A phenylalanine in a loop of the target, a putative bacterial oxidoreductase, was the landmark of this site, with the second and third helices of a 93-residue minibinder gathered around it. All structures and outcomes here were computed, and none was checked by experiment.

Target sequence: MKTFKLNNGLEIPVLGFGVFQIPQEQTKQAILVAIEVGYRHIDTAQSYFNEEEVGEAIAETIIPREDLFITTKVWLSNYGYKNTKTSVKISLEKMKLDYLDLVLLHQPFGDVFGSYKAIVDFQKEGKIRAIGVSNFNELRMAYLIAFHR

Starting binder: SKKAFLRQANELPEEFLDAMEKGYAEAAGDPEKLAEVEDKVNKLSKGMRAGVKAVEASDTDDDAEMRAIYKKNLAGFIPKELADRYMDAAENQ

Here is the predicted structure of the unmutated complex.
């Protein structure tokens, strides 16, 4: 399986199965079929409102949890330190996971620093293996990195 | 269903995404303009969060009732006209 290497050495499977446009009632079955045909990276988000169905597929597959790579994303409505901390805890509960492989900040707007600090804290606790951002431009990345050191 | 409604209502309409991108670009190098843009985005974020929580706590699966609940909570944090535009844009997406 091809992977990308992150700056922390973690490898992400190149072939990710995104669940954005799948009707909620079909999400579990679609993920099970995707895993059966070889997908190991499942890519969801809090804004898809389907994390429970993702968790059901993970619990049902014969593929061990450690062989799956599970990504979710913190949505704008959950930005800020406390809101992100609560929302990631809920994401873990909904999916019935002890950890996430990758958590992204979904958009570069709003209280990104509070949210970033929250997911870094989860990473230090071992609840998130890797963190990242989505849709960030170069200036917002430099600003985020400079303030969070 | 609540989850289907929330997914559609909570999806950031392209009109709003474009306005956010434009606002941040125009505020580059200007701390006062940046603070103004961030305040507007943070208010929308709070309204969306309140909308999600209120719909989740409700006893209804009726789309019109859920829409009214979500919009009412948005309007607690952003101008009513902007809340109306948000709901219309999200529905047509």
């Amino acid at each position: 399986m091809k992977t990308f290497k992150l700056n922390n050495g973690l490898e992400i499977p190149v072939l990710g199965f995104g669940v954005f446009q799948i009707p909620q009632e079909q999400t579990k079955q679609a993920i099970l079929v995707a895993i059966e045909v070889g997908y190991r990276h499942i890519d969801t988000a809090q804004s898809y409102f389907n994390e429970e169905e993702v968790g059901e597929a993970i619990a049902e597959t014969i593929i061990p949890r450690e062989d799956l790579f599970i990504t979710t994303k913190v949505w704008l409505s959950n930005y800020g330190y406390k809101n992100t901390k609560t929302s990631v805890k809920i994401s873990l509960e909904k999916m019935k996971l002890d950890y996430l492989d990758l958590v992204l900040l979904h958009q570069p707007f709003g209280d990104v620093f509070g949210s970033y600090k929250a997911i870094v804290d989860f990473q230090k606790e071992g609840k998130i293996r890797a963190i990242g951002v989505s849709n960030f431009n170069e200036l917002r990345m430099a600003y985020l990195i400079a303030f969070h050191r | 269903s609540k989850k289907a409604f929330l997914r559609q209502a909570n999806e950031l309409p392209e009109e709003f995404l474009d306005a956010m991108e434009k606002g941040y670009a125009e505020a580059a190098g200007d701390p006062e303009k940046l603070a103004e843009v961030e305040d507007k985005v943070n208010k929308l974020s709070k309204g969306m969060r309140a909308g999600v929580k209120a719909v989740e706590a409700s006893d209804t699966d009726d789309d019109a009732e859920m829409r009214a609940i979500y919009k009412k909570n948005l309007a607690g944090f952003i101008p009513k006209e902007l809340a109306d535009r948000y709901m219309d844009a999200a529905e047509n997406q």

That residue was the target's Phe109. The binder's first helix lay against target Tyr48 and Phe49, and the loop after it met target Trp75. The starting design served as the first running best.

The Leu12→Gly, Val52→Phe variant was predicted to bind far less avidly than the running best. Leu12, in the binder's loop, had rested on target Trp75, and Val52, in helix 3, on target Phe49. The variant could not be placed reliably, so the lost leucine and the added bulk both remained suspects.

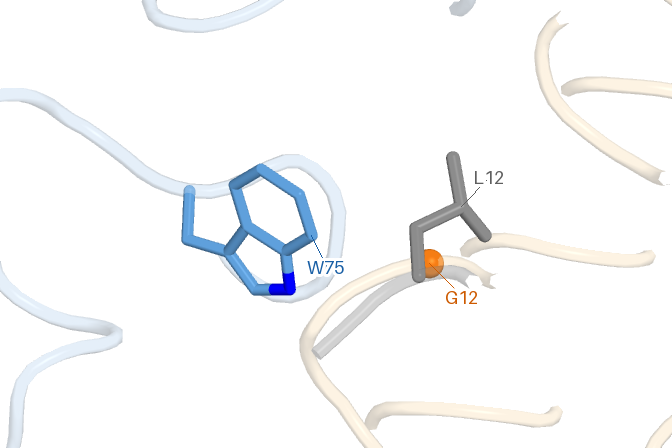
Leu12→Gly beside target Trp75, with the old side chain in gray, the new residue in orange and the target in blue. Throughout, dashed lines are the polar contacts of just the one model drawn; the text goes by what most predictions agree on, which may be fewer bonds.

Under Leu12→Ala and Arg49→Val, predicted affinity fell steeply. Arg49, in helix 3, had lain along target Ser77 and hydrogen-bonded to target Asn78 and Asn83. Valine's side chain cannot make such bonds, and alanine offers target Trp75 little surface, but no dependable complex emerged to confirm either explanation.

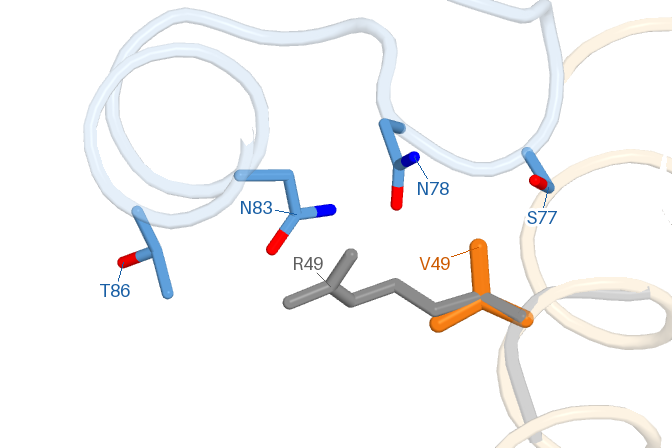
Arg49→Val, laid onto the earlier pose, near target Ser77, Asn78 and Asn83.

With Arg7→Lys and Leu12→Trp, recognition of the target was expected to deteriorate badly. In helix 1, lysine kept arginine's hydrogen bond to the backbone of target Phe20 but lost that to target Ile22. Trp12 reached target Leu76 as well as Trp75, while the binder's Met20, Val41 and Ser45 lost their packing against that leucine, suggesting that the large ring crowded them out.

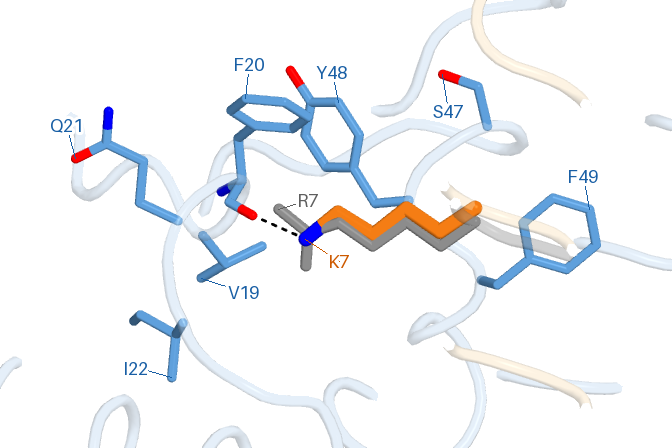
Arg7→Lys among target Phe20, Ile22 and Tyr48.

The Tyr24→Phe, Glu56→Arg variant was modelled as binding much less avidly than the running best. Tyr24, in helix 2, had touched target Phe109 and Arg140 and hydrogen-bonded to the backbone of target Gly110, whereas Glu56, in helix 3, only grazed target Phe49. The missing hydroxyl was a plausible cause, though the charge reversal could not be excluded and the variant's placement was uncertain.

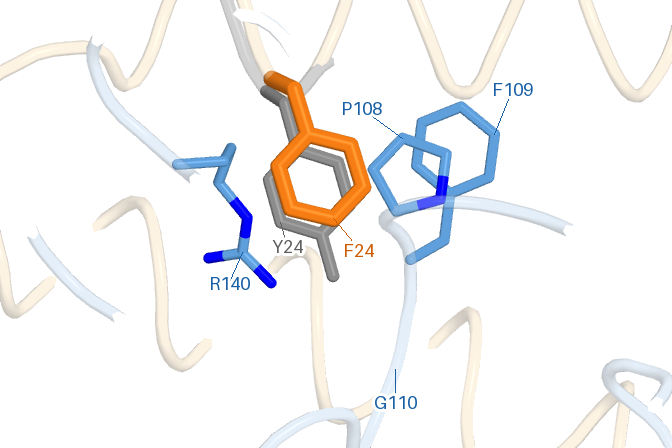
Tyr24→Phe, laid onto the earlier pose, near target Phe109, Gly110 and Arg140.

Under Asn10→Tyr and Leu17→Glu, computed affinity dropped sharply. In helix 1, tyrosine kept asparagine's contact with target Phe49 and its backbone hydrogen bond to target Trp75, spread over target Ser47, Trp75 and Ser77, and hydrogen-bonded to the last. These gains did not explain the result. In helix 2, glutamate took leucine's place against target Phe109, where a negative charge may have been costly.

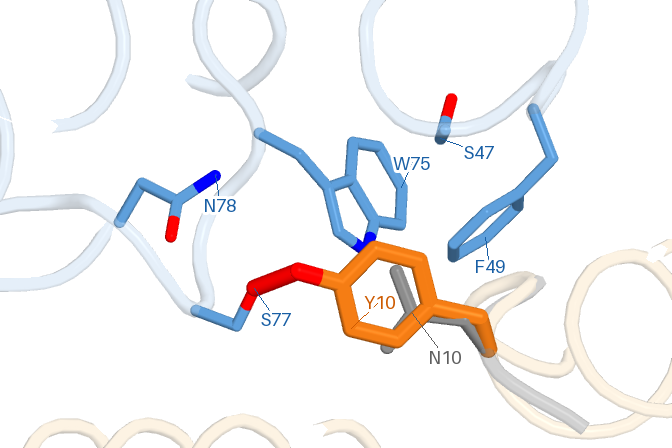
Asn10→Tyr among target Ser47, Phe49, Trp75 and Ser77.

With Asn10→Val and Leu17→Arg, recognition was predicted to improve. Val10 kept the backbone bond and fitted its compact, nonpolar side chain against target Ser47, Phe49 and Trp75. Arg17 stayed on target Phe109 and added a hydrogen bond to target Gln107, as its long stem and polar tip allow. Either swap could have outweighed the packing lost at target Leu76 and the bond lost at target Phe20. Both were carried forward in the new running best.

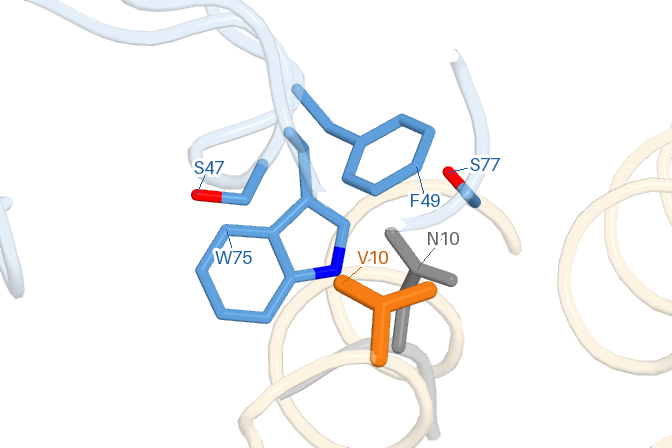
Asn10→Val among target Ser47, Phe49 and Trp75.

The Glu38→Leu, Met48→Trp variant was expected to bind far less avidly than this running best. In helix 3, Glu38 had touched target Gly110, and Met48 had lain against target Trp75 and Ser77. A rigid indole may not have fitted where flexible methionine did, but there was no trustworthy bound structure to inspect.

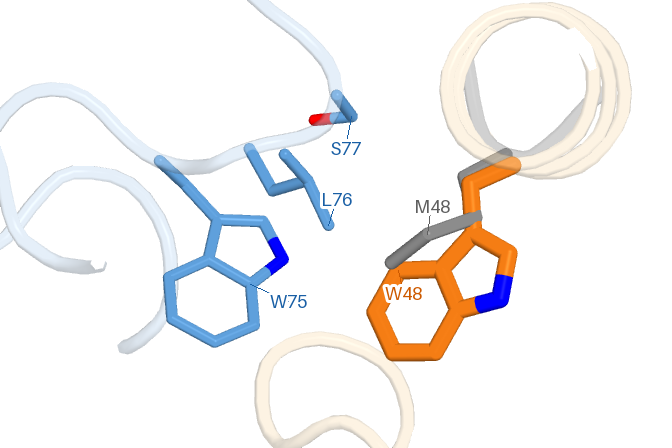
Met48→Trp, laid onto the earlier pose, near target Trp75, Leu76 and Ser77.

Under Val10→Gln and Met20→Ile, predicted affinity moved downward. Gln10 gained hydrogen bonds to target Trp75 and Ser77 but left target Ser47, while Ile20, in helix 2, kept methionine's contact with target Phe109. The binder's Glu38 and Met48 also lost packing. The new bonds may not have repaid the cost of stripping water from an amide.

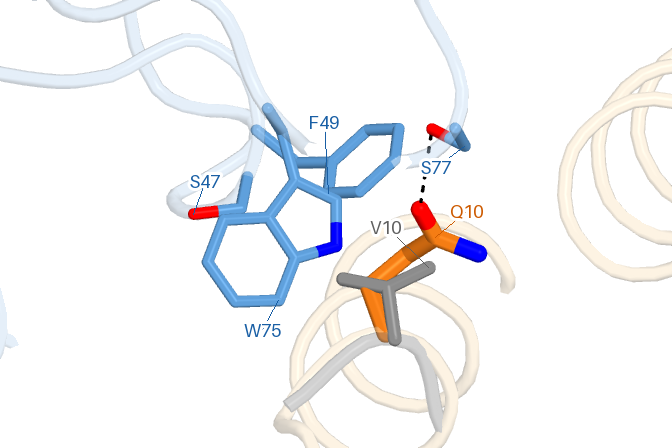
Val10→Gln among target Ser47, Phe49, Trp75 and Ser77.

With Arg7→Asn and Met48→Gln, modelled recognition deteriorated. Asn7 still touched target Tyr48 but no longer bonded to the backbone of target Ile22. Gln48 stayed beside target Ser77 and lost target Trp75, suggesting that a polar amide was a poorer partner for that ring than methionine.

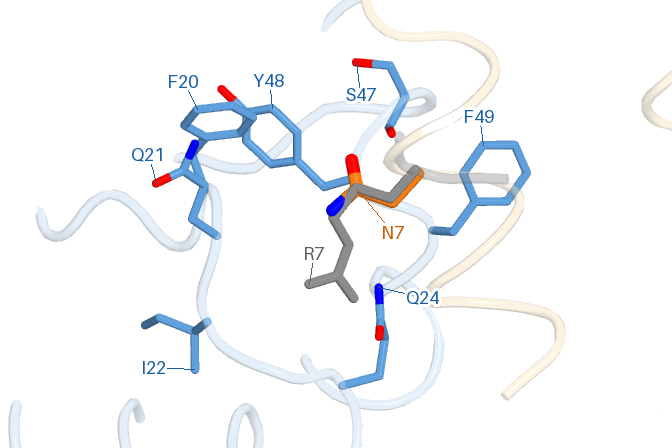
Arg7→Asn near target Ile22 and Tyr48.

The Lys3→Leu, Val10→Gln variant was predicted to bind much less avidly than the running best. In helix 1, leucine kept contact with target Gln24 but gave up target Phe49 and lysine's salt bridges to target Glu52 and Glu53. Gln10 again left target Ser47 and bonded to target Ser77. The fall exceeded that of the earlier Gln10 variant, which pointed to the lost charge pairing without isolating it.

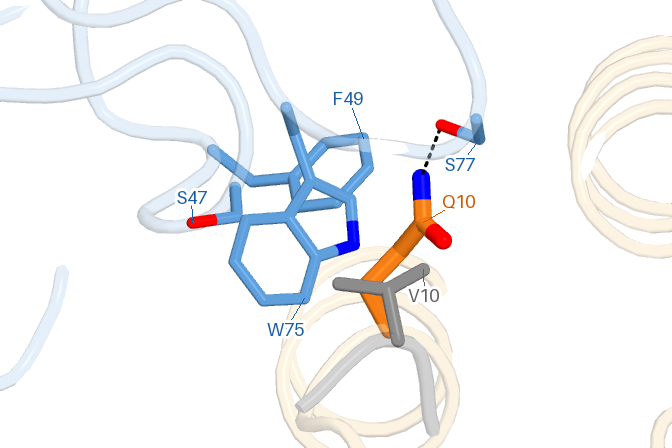
Val10→Gln beside target Phe49, Trp75 and Ser77.

Under Arg17→His and Tyr24→Trp, computed affinity declined. His17 remained on target Phe109 without the bond to target Gln107. Trp24 lay against target Leu139, Arg140 and Tyr143, abandoning target Phe109 and the backbone bond to Gly110. Neither its new neighbours nor a new salt bridge from binder Glu21 to target Arg140 appeared to compensate.

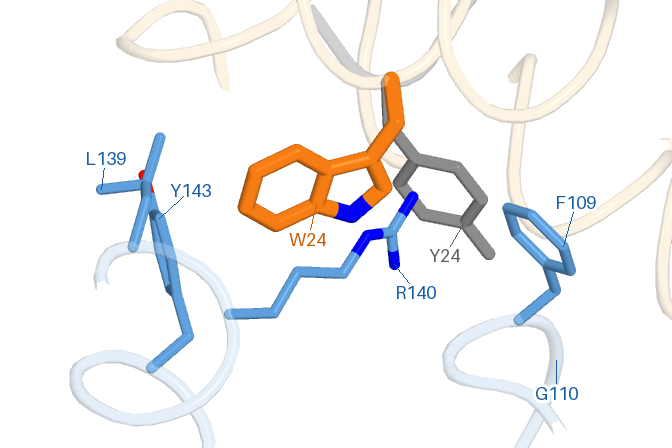
Tyr24→Trp among target Phe109, Gly110, Leu139, Arg140 and Tyr143.

With Glu11→Leu and Glu21→Trp, recognition was expected to improve. Loop position 11 only brushed target Phe20 and Trp75, before and after. In helix 2, Glu21 had touched just target Phe109, whereas tryptophan covered target Pro108, Phe109, Asn137 and Arg140. A broad indole suits proline, aromatic and arginine surfaces, making this the likelier contributor, although it was never tried alone. Binder Leu12 also gained target Leu76 and Gln107, while binder Arg7 lost its bond to target Ile22. Both swaps joined the running best.

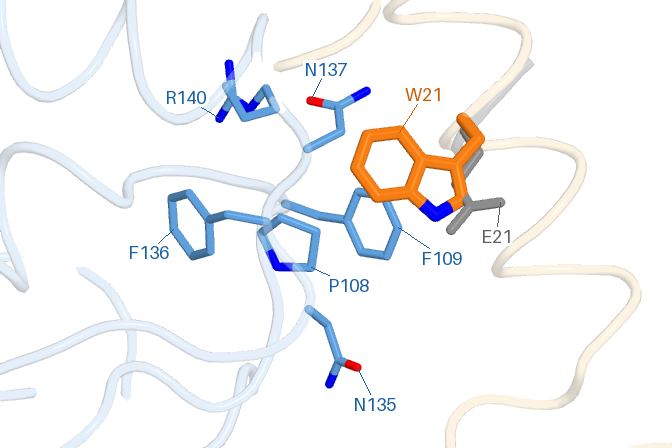
Glu21→Trp among target Pro108, Phe109, Asn137 and Arg140.

The Arg17→Glu, Asn42→Arg variant was modelled as binding far less avidly than the updated running best. Asn42, in helix 3, had hydrogen-bonded to the backbone of target Asp111, and arginine there found no lasting partner. Glu17 kept the contact with target Phe109, by then Arg17's only steady one, but again set a carboxylate beside the ring. Either change could have hurt.

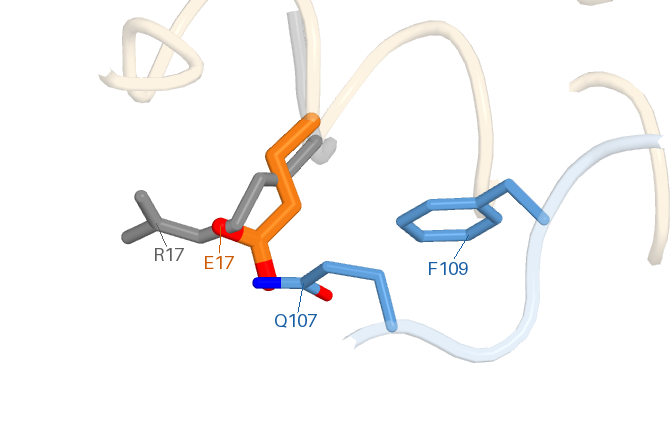
Arg17→Glu near target Gln107 and Phe109.

Under Arg7→Ser and Arg17→Met, predicted affinity hardly moved. Ser7 kept target Tyr48 and added target Phe49, while Met17 took over the contact with target Phe109. Neither arginine seemed essential in this background, though opposing effects could have cancelled. The running best stayed unchanged.

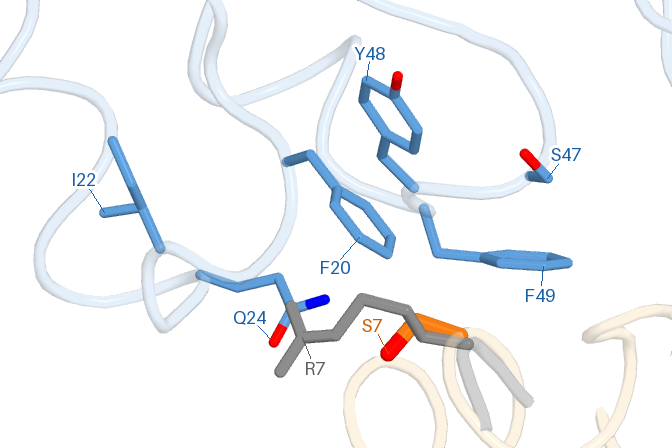
Arg7→Ser near target Tyr48 and Phe49.

With Met20→Thr and Tyr24→Phe, recognition was predicted to deteriorate severely. Both new side chains still met target Phe109, but Phe24 lost target Arg140 and the backbone bond to target Gly110. Binder Glu38 also lost target Gly110 and its salt bridge to target Arg140. Suspicion again fell on the missing hydroxyl, though the shorter, more polar threonine may have contributed.

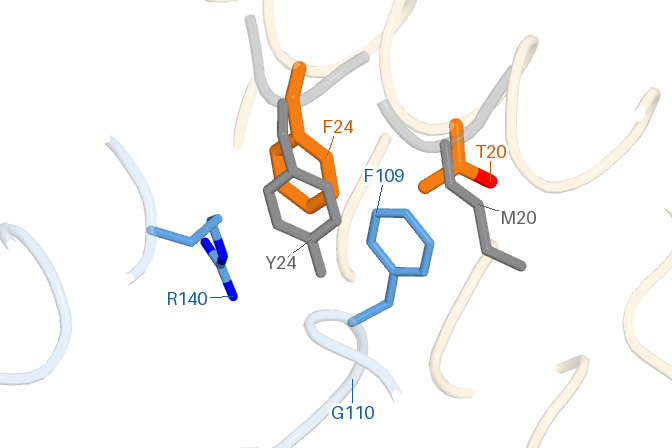
Tyr24→Phe and Met20→Thr near target Phe109, Gly110 and Arg140.

The Arg17→Tyr, Leu34→Val variant was expected to bind less avidly than the running best. Tyr17 touched target Gln107 as well as Phe109. Leu34, in helix 3, had skimmed target Arg140 and Tyr143, and valine skimmed only the latter. These changes explained little, but binder Leu12 parted from target Leu76 and binder Glu38 from target Gly110, perhaps reflecting a shift in seating.

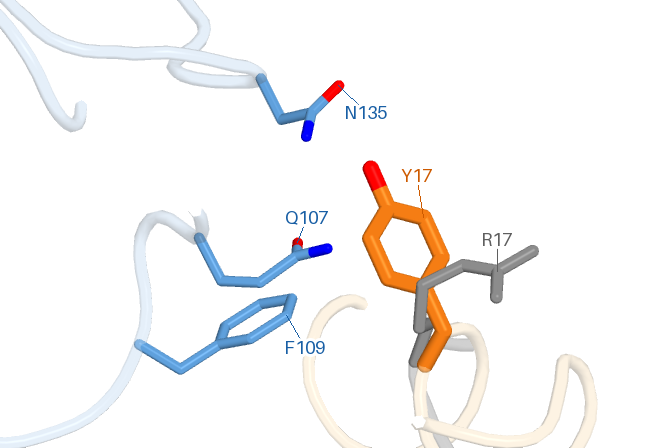
Arg17→Tyr near target Gln107, Phe109 and Asn135.

Under Ala4→Gly and Arg49→Ala, computed affinity moved far downward. Ala49 still touched target Ser77 but could not replace arginine's hydrogen bonds to target Asn78 and Asn83, a likely cost. Position 4 went from no stable contact to a faint one with target Gln24, and glycine may also have loosened helix 1.

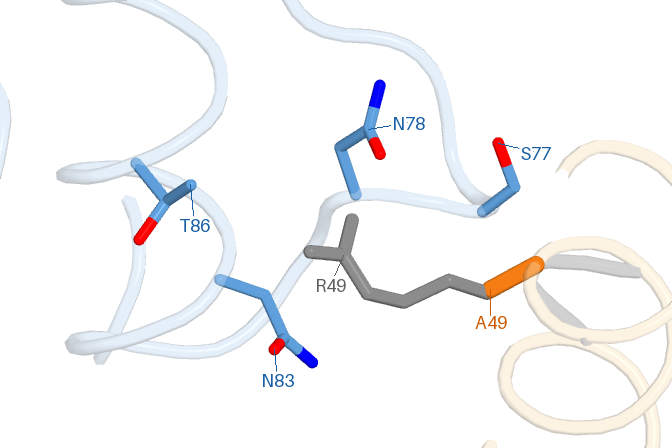
Arg49→Ala near target Ser77, Asn78 and Asn83.

With Arg17→Ala and Met48→Lys, modelled recognition worsened greatly. Alanine removed most of the side chain that had met target Phe109, and lysine put a charge where methionine had lain against target Trp75. Both explanations remained conjecture, since no convincing binding arrangement was found.

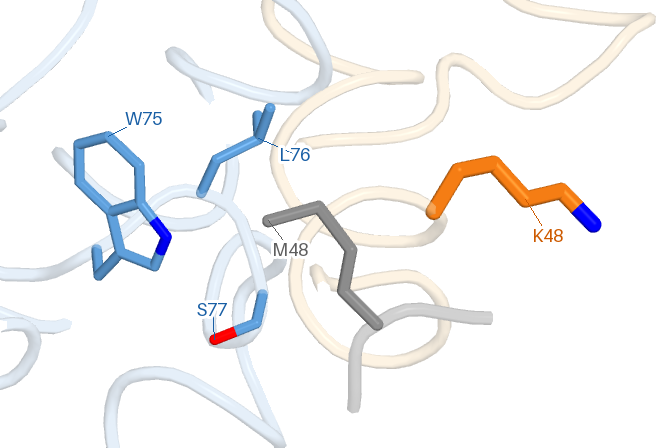
Met48→Lys, laid onto the earlier pose, near target Trp75, Leu76 and Ser77.

The best design overall carried Asn10→Val, Glu11→Leu, Leu17→Arg and Glu21→Trp. It was predicted to bind far better than the start, with a confidently modelled interface.

Final binder: SKKAFLRQAVLLPEEFRDAMWKGYAEAAGDPEKLAEVEDKVNKLSKGMRAGVKAVEASDTDDDAEMRAIYKKNLAGFIPKELADRYMDAAENQ

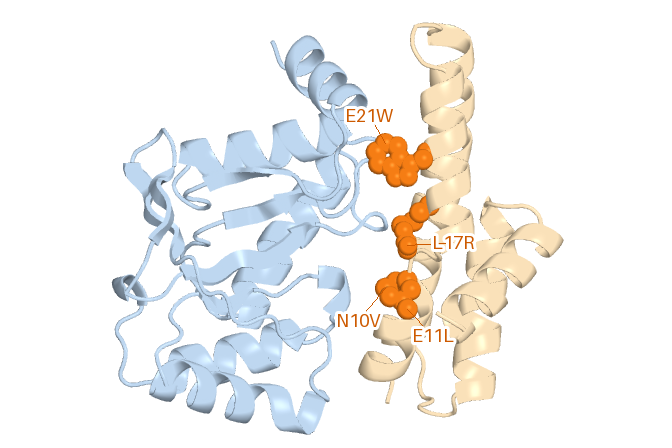
The whole final complex, with the target pale blue, the binder pale orange and the side chains that differ from the start as orange spheres.

The predictions favored close packing around the target's Phe109, Trp75 and Phe49, although paired swaps left each preference an inference. Around target Phe109, that meant tryptophan at binder position 21, methionine at 20 and a long side chain, arginine or methionine, at 17. Around target Trp75 and Phe49, it meant compact valine at binder position 10, leucine at 12 and methionine at 48, supported by binder Leu6 and Val52. Position 7 seemed more forgiving, accepting serine.

They also favored keeping the binder's polar anchors: Lys3 for target Glu52 and Glu53, Tyr24 and Asn42 for the target backbone at Gly110 and Asp111, and Arg49 for target Asn78 and Asn83. Variants were predicted to fare worse when they removed these anchors, put glutamate at 17, shrank or enlarged Leu12, or made position 48 bulky, polar or charged. Extra contacts alone were a poor guide, since tyrosine and glutamine at position 10 both added hydrogen bonds in variants expected to bind more weakly.